Interviewer: The target is a cytochrome c oxidase subunit from Pancrustacea, possibly one domain of it: MSPSVDSKEEIQFRTAPFDPRFPNTNQTRYCYTSFLDYHRCQKARGTDYEPCQYFKRVYTSMCPNAWVEKWNTQIEEGTFAGKI

The starting binder is a nanobody: QVQLVESGGGLVQPGGSLRLSCAASGFEDEGLLIEYMGWFRQAPGQGLEAVAAINAINGKTYYADSVKGRFTISRDNSKNTLYLQMNSLRAEDTAVYYCAAEAFDMLDPDDVEYYWGQGTLVTVSS

Where is the site?

Designer: It spans target helix residues, including Q27 to R29, Y32, W67 and W71, and loops around F22 and A81. Numbering is sequential along each chain, not an antibody scheme. Every structure and binding effect here is computed, not measured.

Interviewer: The first trial changes the binder's CDR3 with L107V. What happens?

Designer: The starting design has no reliable pose, so leucine's contacts are unknown. The change is predicted to improve binding, and this design becomes the parent. Valine rests against target K83; its compact shape may help the loop settle.

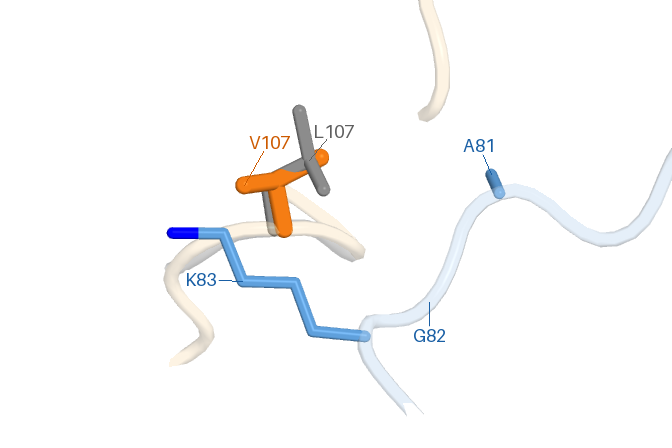
L107V near target A81, G82 and K83, with the old side chain gray, the new orange and target residues blue. Throughout, dashed lines are the polar contacts of just the one model drawn; a bond that most other predictions lack is treated as absent in the text.

Interviewer: What about E35D with Y114L?

Designer: In CDR1, E35 touches target T25, N26 and T28 and hydrogen-bonds to the backbone of Q27 to R29. In CDR3, Y114 meets target P17. The pair is predicted to be deleterious. No dependable pose emerges, and the two effects cannot be separated.

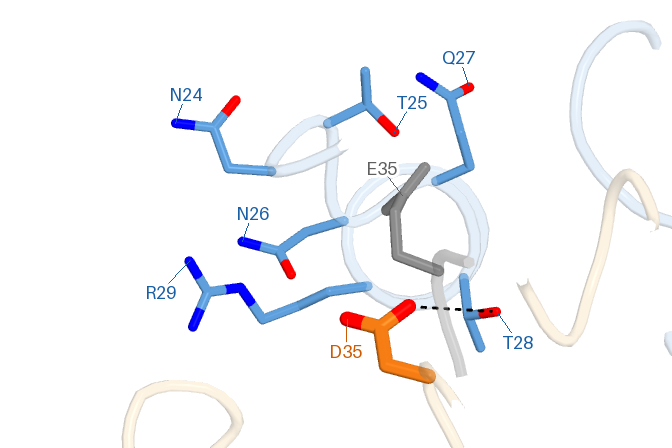
E35D beside target N24 to R29.

Interviewer: And E35Y alone?

Designer: Replacing that backbone-bonding glutamate is predicted to impair binding severely. The binder's placement becomes uncertain. A bulky phenol probably cannot replace a carboxylate that accepts bonds from neighbouring backbone NH groups.

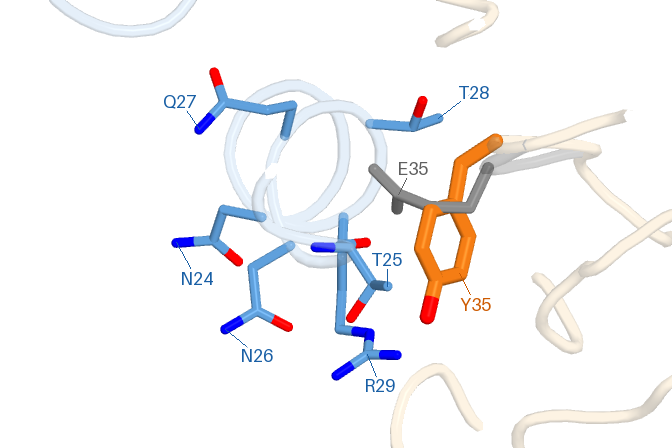
E35Y laid onto the parent's pose, near target N24 to R29.

Interviewer: How does F104W fare in CDR3?

Designer: F104 lies against target T28, R29 and Y32. Tryptophan comes out far behind in the prediction, without a settled pose. Its larger ring may not fit against this helix.

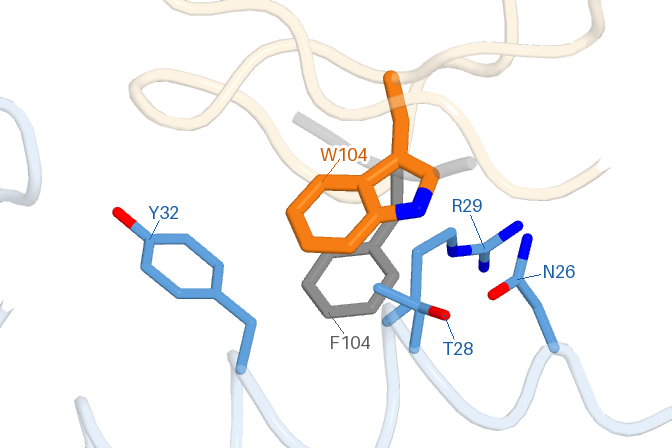
F104W with target N26, T28, R29 and Y32.

Interviewer: What does I57F do in CDR2?

Designer: I57 nestles among target Q27, T28, C31, P64 and W67. The modelled interface deteriorates, leaving no trustworthy pose. Phenylalanine is still hydrophobic, so size or shape is the likelier problem.

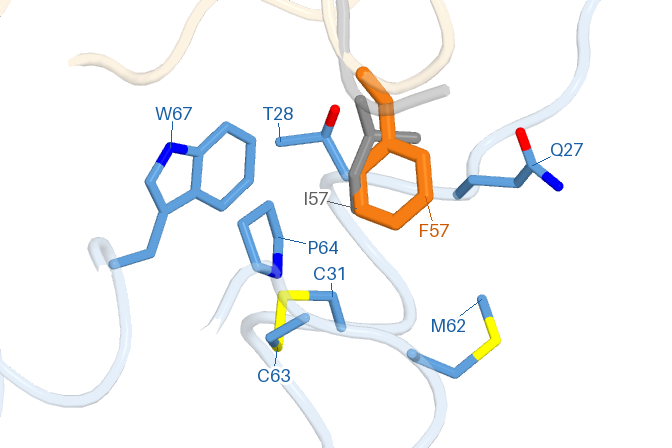
I57F among target Q27, C31, P64 and W67.

Interviewer: And L33N together with I57S?

Designer: L33, in CDR1, touches target Y32 and W71, while I57 occupies the patch by W67. The combination is expected to reduce affinity, and its placement is unresolved. Lost hydrophobic surface at either position could be responsible.

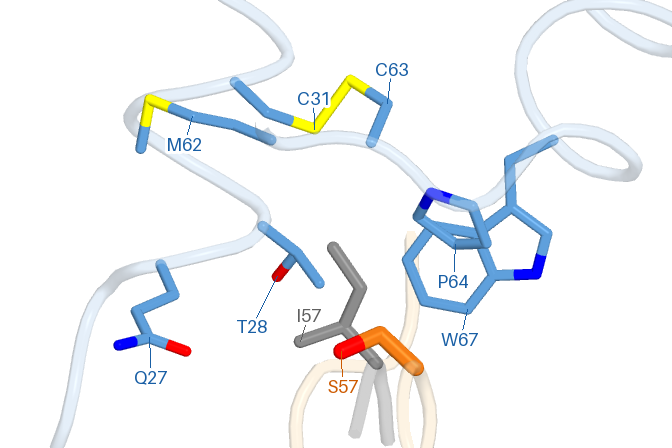
I57S among target Q27, C31, P64 and W67.

Interviewer: What about M106V in CDR3?

Designer: M106 contacts target Y32 and A81, and its backbone hydrogen-bonds to Y32. Valine is predicted to be deleterious, with no reliable pose. It may lack methionine's reach and flexibility.

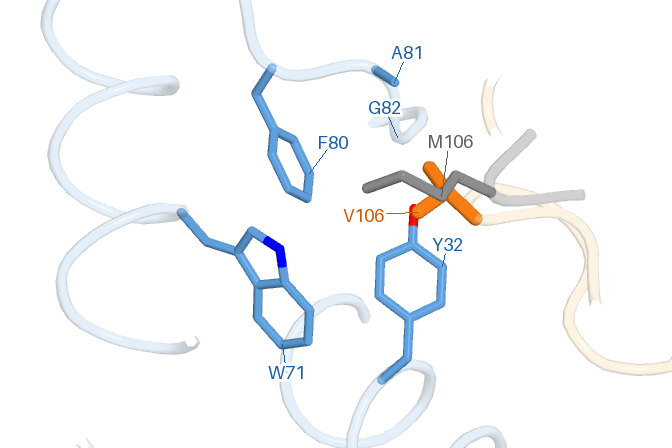
M106V overlaid on the parent's pose, near target Y32, W71 and A81.

Interviewer: How about I57N with Y62T, both in CDR2?

Designer: I57 sits by target W67, and Y62 lies on target R21, F22 and P23. Together they are predicted to be neutral, so the parent stays. N57 keeps target Q27, T28 and W67 and bonds to the M62 backbone, while T62 keeps F22 and P23. Binder M106 gains target F80, and binder K60 loses P23. The new hydrogen bond may offset lost packing.

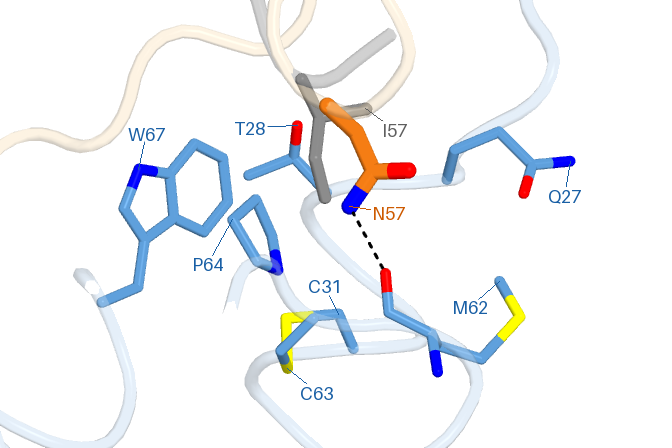
I57N with target Q27, T28, M62 and W67.

Interviewer: What follows from P109N in CDR3?

Designer: P109 touches target R29, Y32 and T33, and its backbone bonds to R29. The modelled interface deteriorates sharply, and the binder cannot be placed with confidence. Proline's ring may both supply packing and hold the loop in shape.

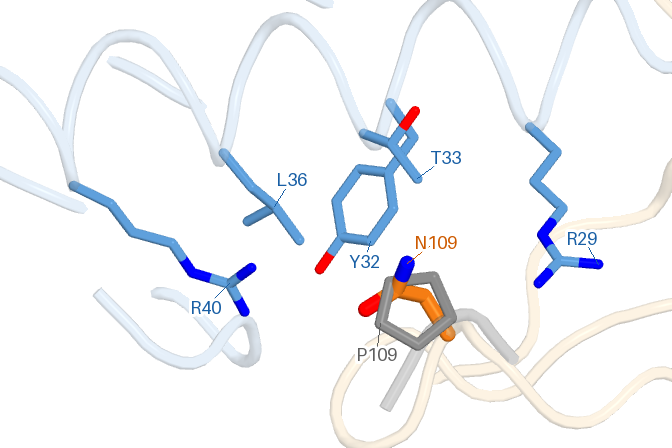
P109N near target R29, Y32 and T33.

Interviewer: And L33I?

Designer: Leucine leans on target Y32 and W71. Its isomer comes out behind in the prediction, with no clear pose. Branching nearer the backbone may suit those rings less well.

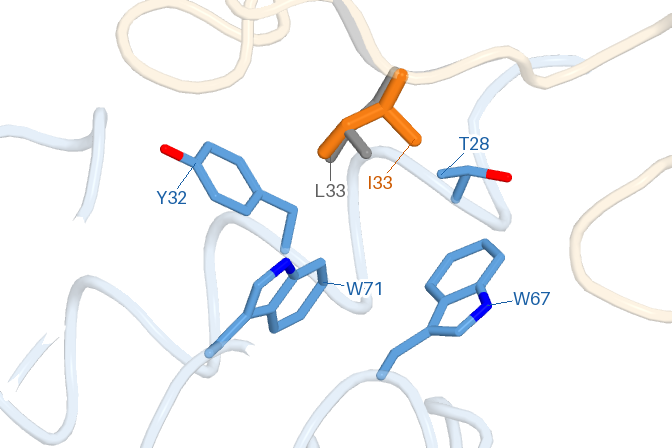
L33I laid onto the parent's pose, beside target Y32 and W71.

Interviewer: What does P109I do?

Designer: It replaces the proline against target R29, Y32 and T33, and is predicted to impair binding. The pose is again uncertain. With both polar and hydrophobic replacements behind, proline's geometry seems to matter.

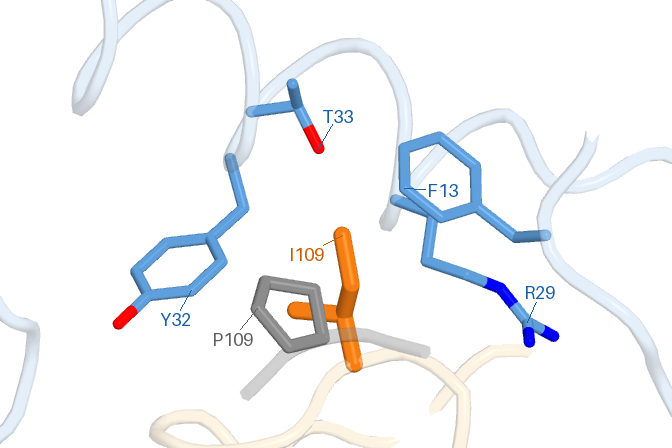
P109I near target F13, R29, Y32 and T33.

Interviewer: How does E28D fare in CDR1?

Designer: E28 forms a salt bridge with target K70. The change comes out level in the prediction and is not kept. Aspartate only grazes K70, and binder K60 loses target P23, suggesting that neither contact contributes much.

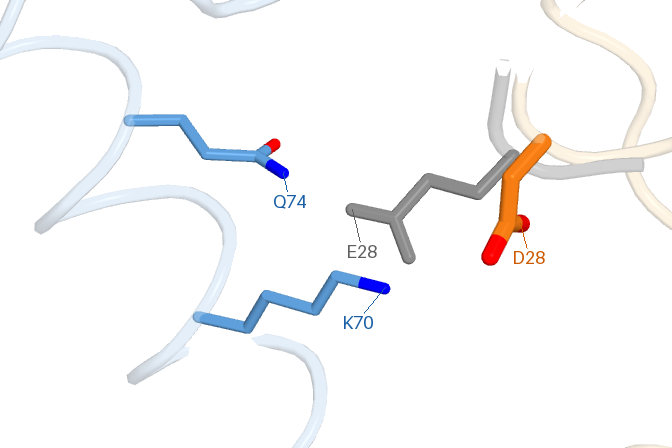
E28D with target K70 and Q74.

Interviewer: And I57H?

Designer: Isoleucine covers the patch including target C31, P64 and W67. Histidine is expected to reduce affinity and yields no convincing pose. As with phenylalanine, a ring may be awkward where the smaller asparagine was tolerated alongside Y62T.

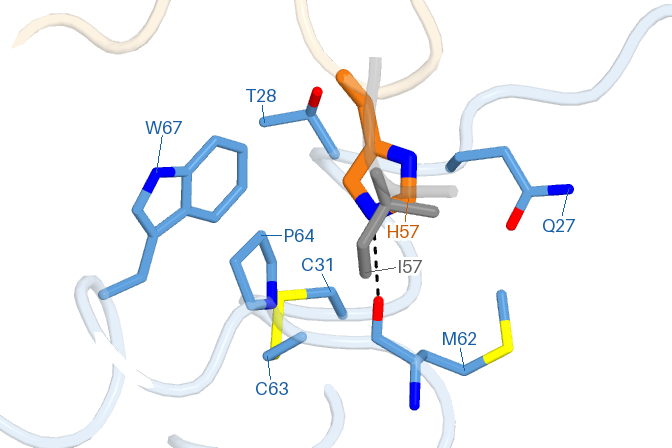
I57H among target Q27, C31, P64 and W67.

Interviewer: What about G31N in CDR1?

Designer: G31 has no consistent target contact. The change is predicted to be strongly beneficial and joins L107V in the parent. N31 meets target A81 and the pose shifts: binder L33 gains T28 and V107 gains A81, while binder F40 and W116 leave target P17. The added contact may help, as may replacing a flexible glycine.

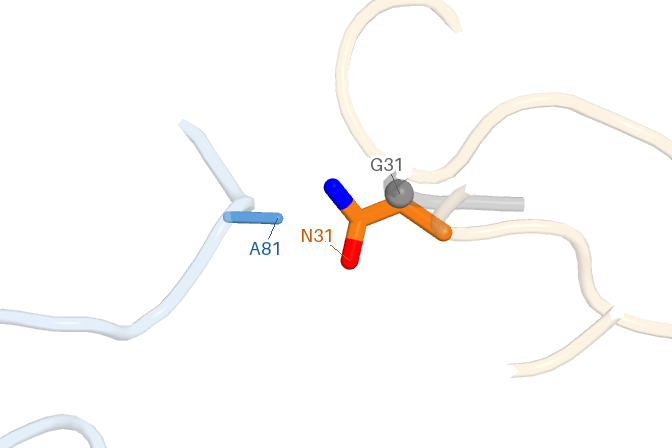
G31N beside target A81.

Interviewer: What does E35D do alone, on this parent?

Designer: E35 now bonds to the target backbone from N26 through R29. Aspartate is expected to reduce affinity greatly. In a shifted pose it keeps only the bonds to T28 and R29, and binder V107 loses target A81. The charge is unchanged, so reach probably matters.

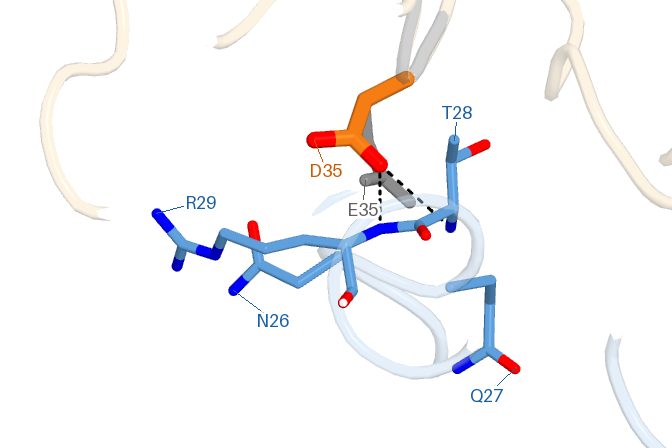
E35D near target N26 to R29, with the parent laid onto the new pose.

Interviewer: And I34P in CDR1?

Designer: The backbone of I34 hydrogen-bonds to target T28. Proline comes out behind in the prediction. That bond survives, the pose moves and binder F40 regains target P17, so the contacts do not explain the loss.

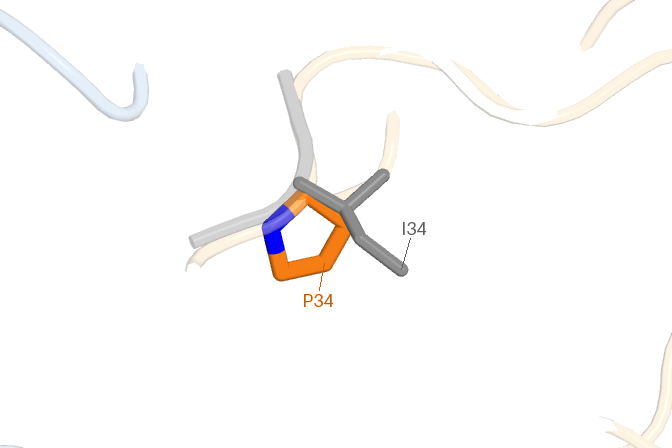
I34P, with no target residue near enough to draw.

Interviewer: How about E102N in CDR3?

Designer: E102 makes no lasting target contact. The change is predicted to impair binding. Asparagine makes none either, but the binder shifts: its N58 bonds to target Q27, its W116 bonds to the F13 backbone, and its L33 loses T28. The effect is presumably indirect.

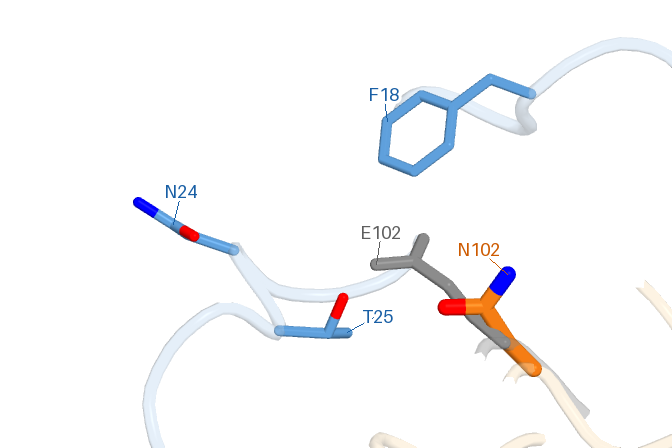
E102N with target F18, N24 and T25.

Interviewer: What happens with N55L and E113F?

Designer: N55, in CDR2, touches target Q27; E113, in CDR3, has no regular target partner. The pair is expected to enhance affinity, and both enter the parent. L55 just brushes target T25 and Q27, and F113 finds no stable contact. As the pose shifts, binder M106 trades target W71 for F80, V107 gains K83, and L33 loses T28. That repacking may help, but neither change can be credited alone.

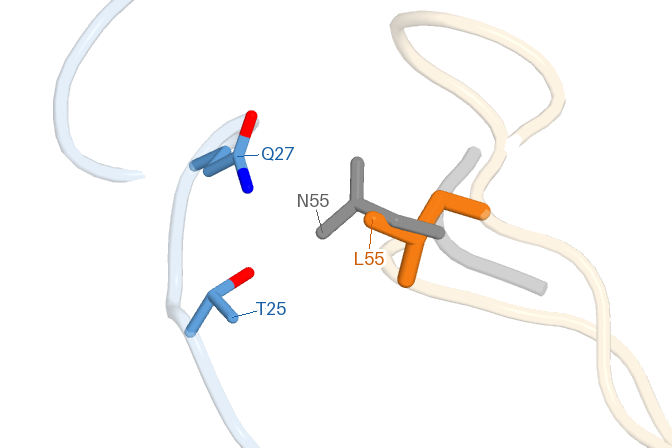
N55L beside target T25 and Q27.

Interviewer: And L33N with F113L?

Designer: L33 rests on target Y32 and W71, while F113 has no steady partner. The modelled interface deteriorates markedly. N33 only skims target T28, Y32 and W71, and L113 remains unengaged. Lost packing on the aromatic rings is a plausible cause, though the trial does not isolate it.

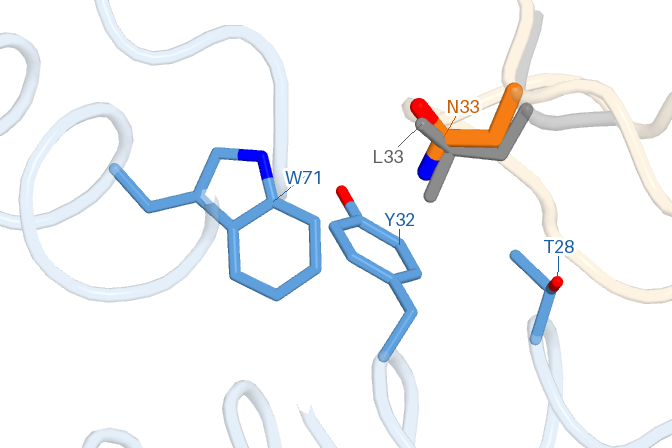
L33N with target T28, Y32 and W71.

Interviewer: Which design is best overall?

Designer: The one carrying G31N, N55L, L107V and E113F. It comes out far ahead of the start in the prediction, with moderate confidence in its interface: QVQLVESGGGLVQPGGSLRLSCAASGFEDENLLIEYMGWFRQAPGQGLEAVAAILAINGKTYYADSVKGRFTISRDNSKNTLYLQMNSLRAEDTAVYYCAAEAFDMVDPDDVFYYWGQGTLVTVSS

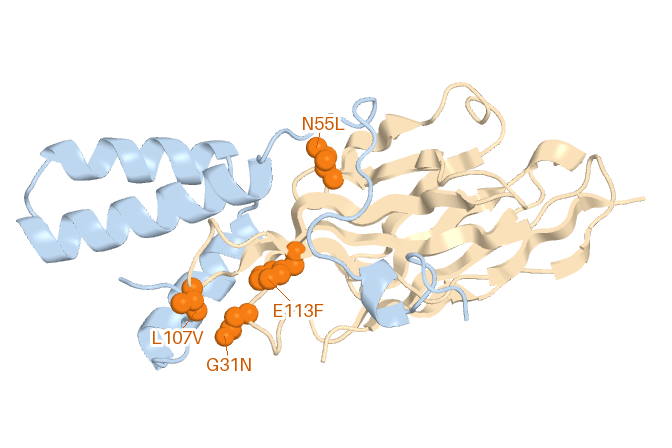
The final complex, with the target pale blue, the binder pale orange and side chains differing from the start as orange spheres.

Interviewer: What does this target want from a binder?

Designer: The predictions favor glutamate at binder position 35, long enough to reach the target backbone at Q27 to R29. Around target Y32 they favor particular nonpolar shapes: binder L33, F104, M106 and P109. Binder I57 suits the patch by target W67, and N31 and V107 suit the loop bearing A81 and K83. L55 and F113 are supported only as a pair, while the salt bridge from binder E28 appears dispensable.

They argue against shortening E35 or making it tyrosine, placing rings at 57, enlarging F104, branching near the backbone at 33 or 106, and replacing P109. I34P and E102N are also disfavored, so even side chains without steady target contacts deserve care.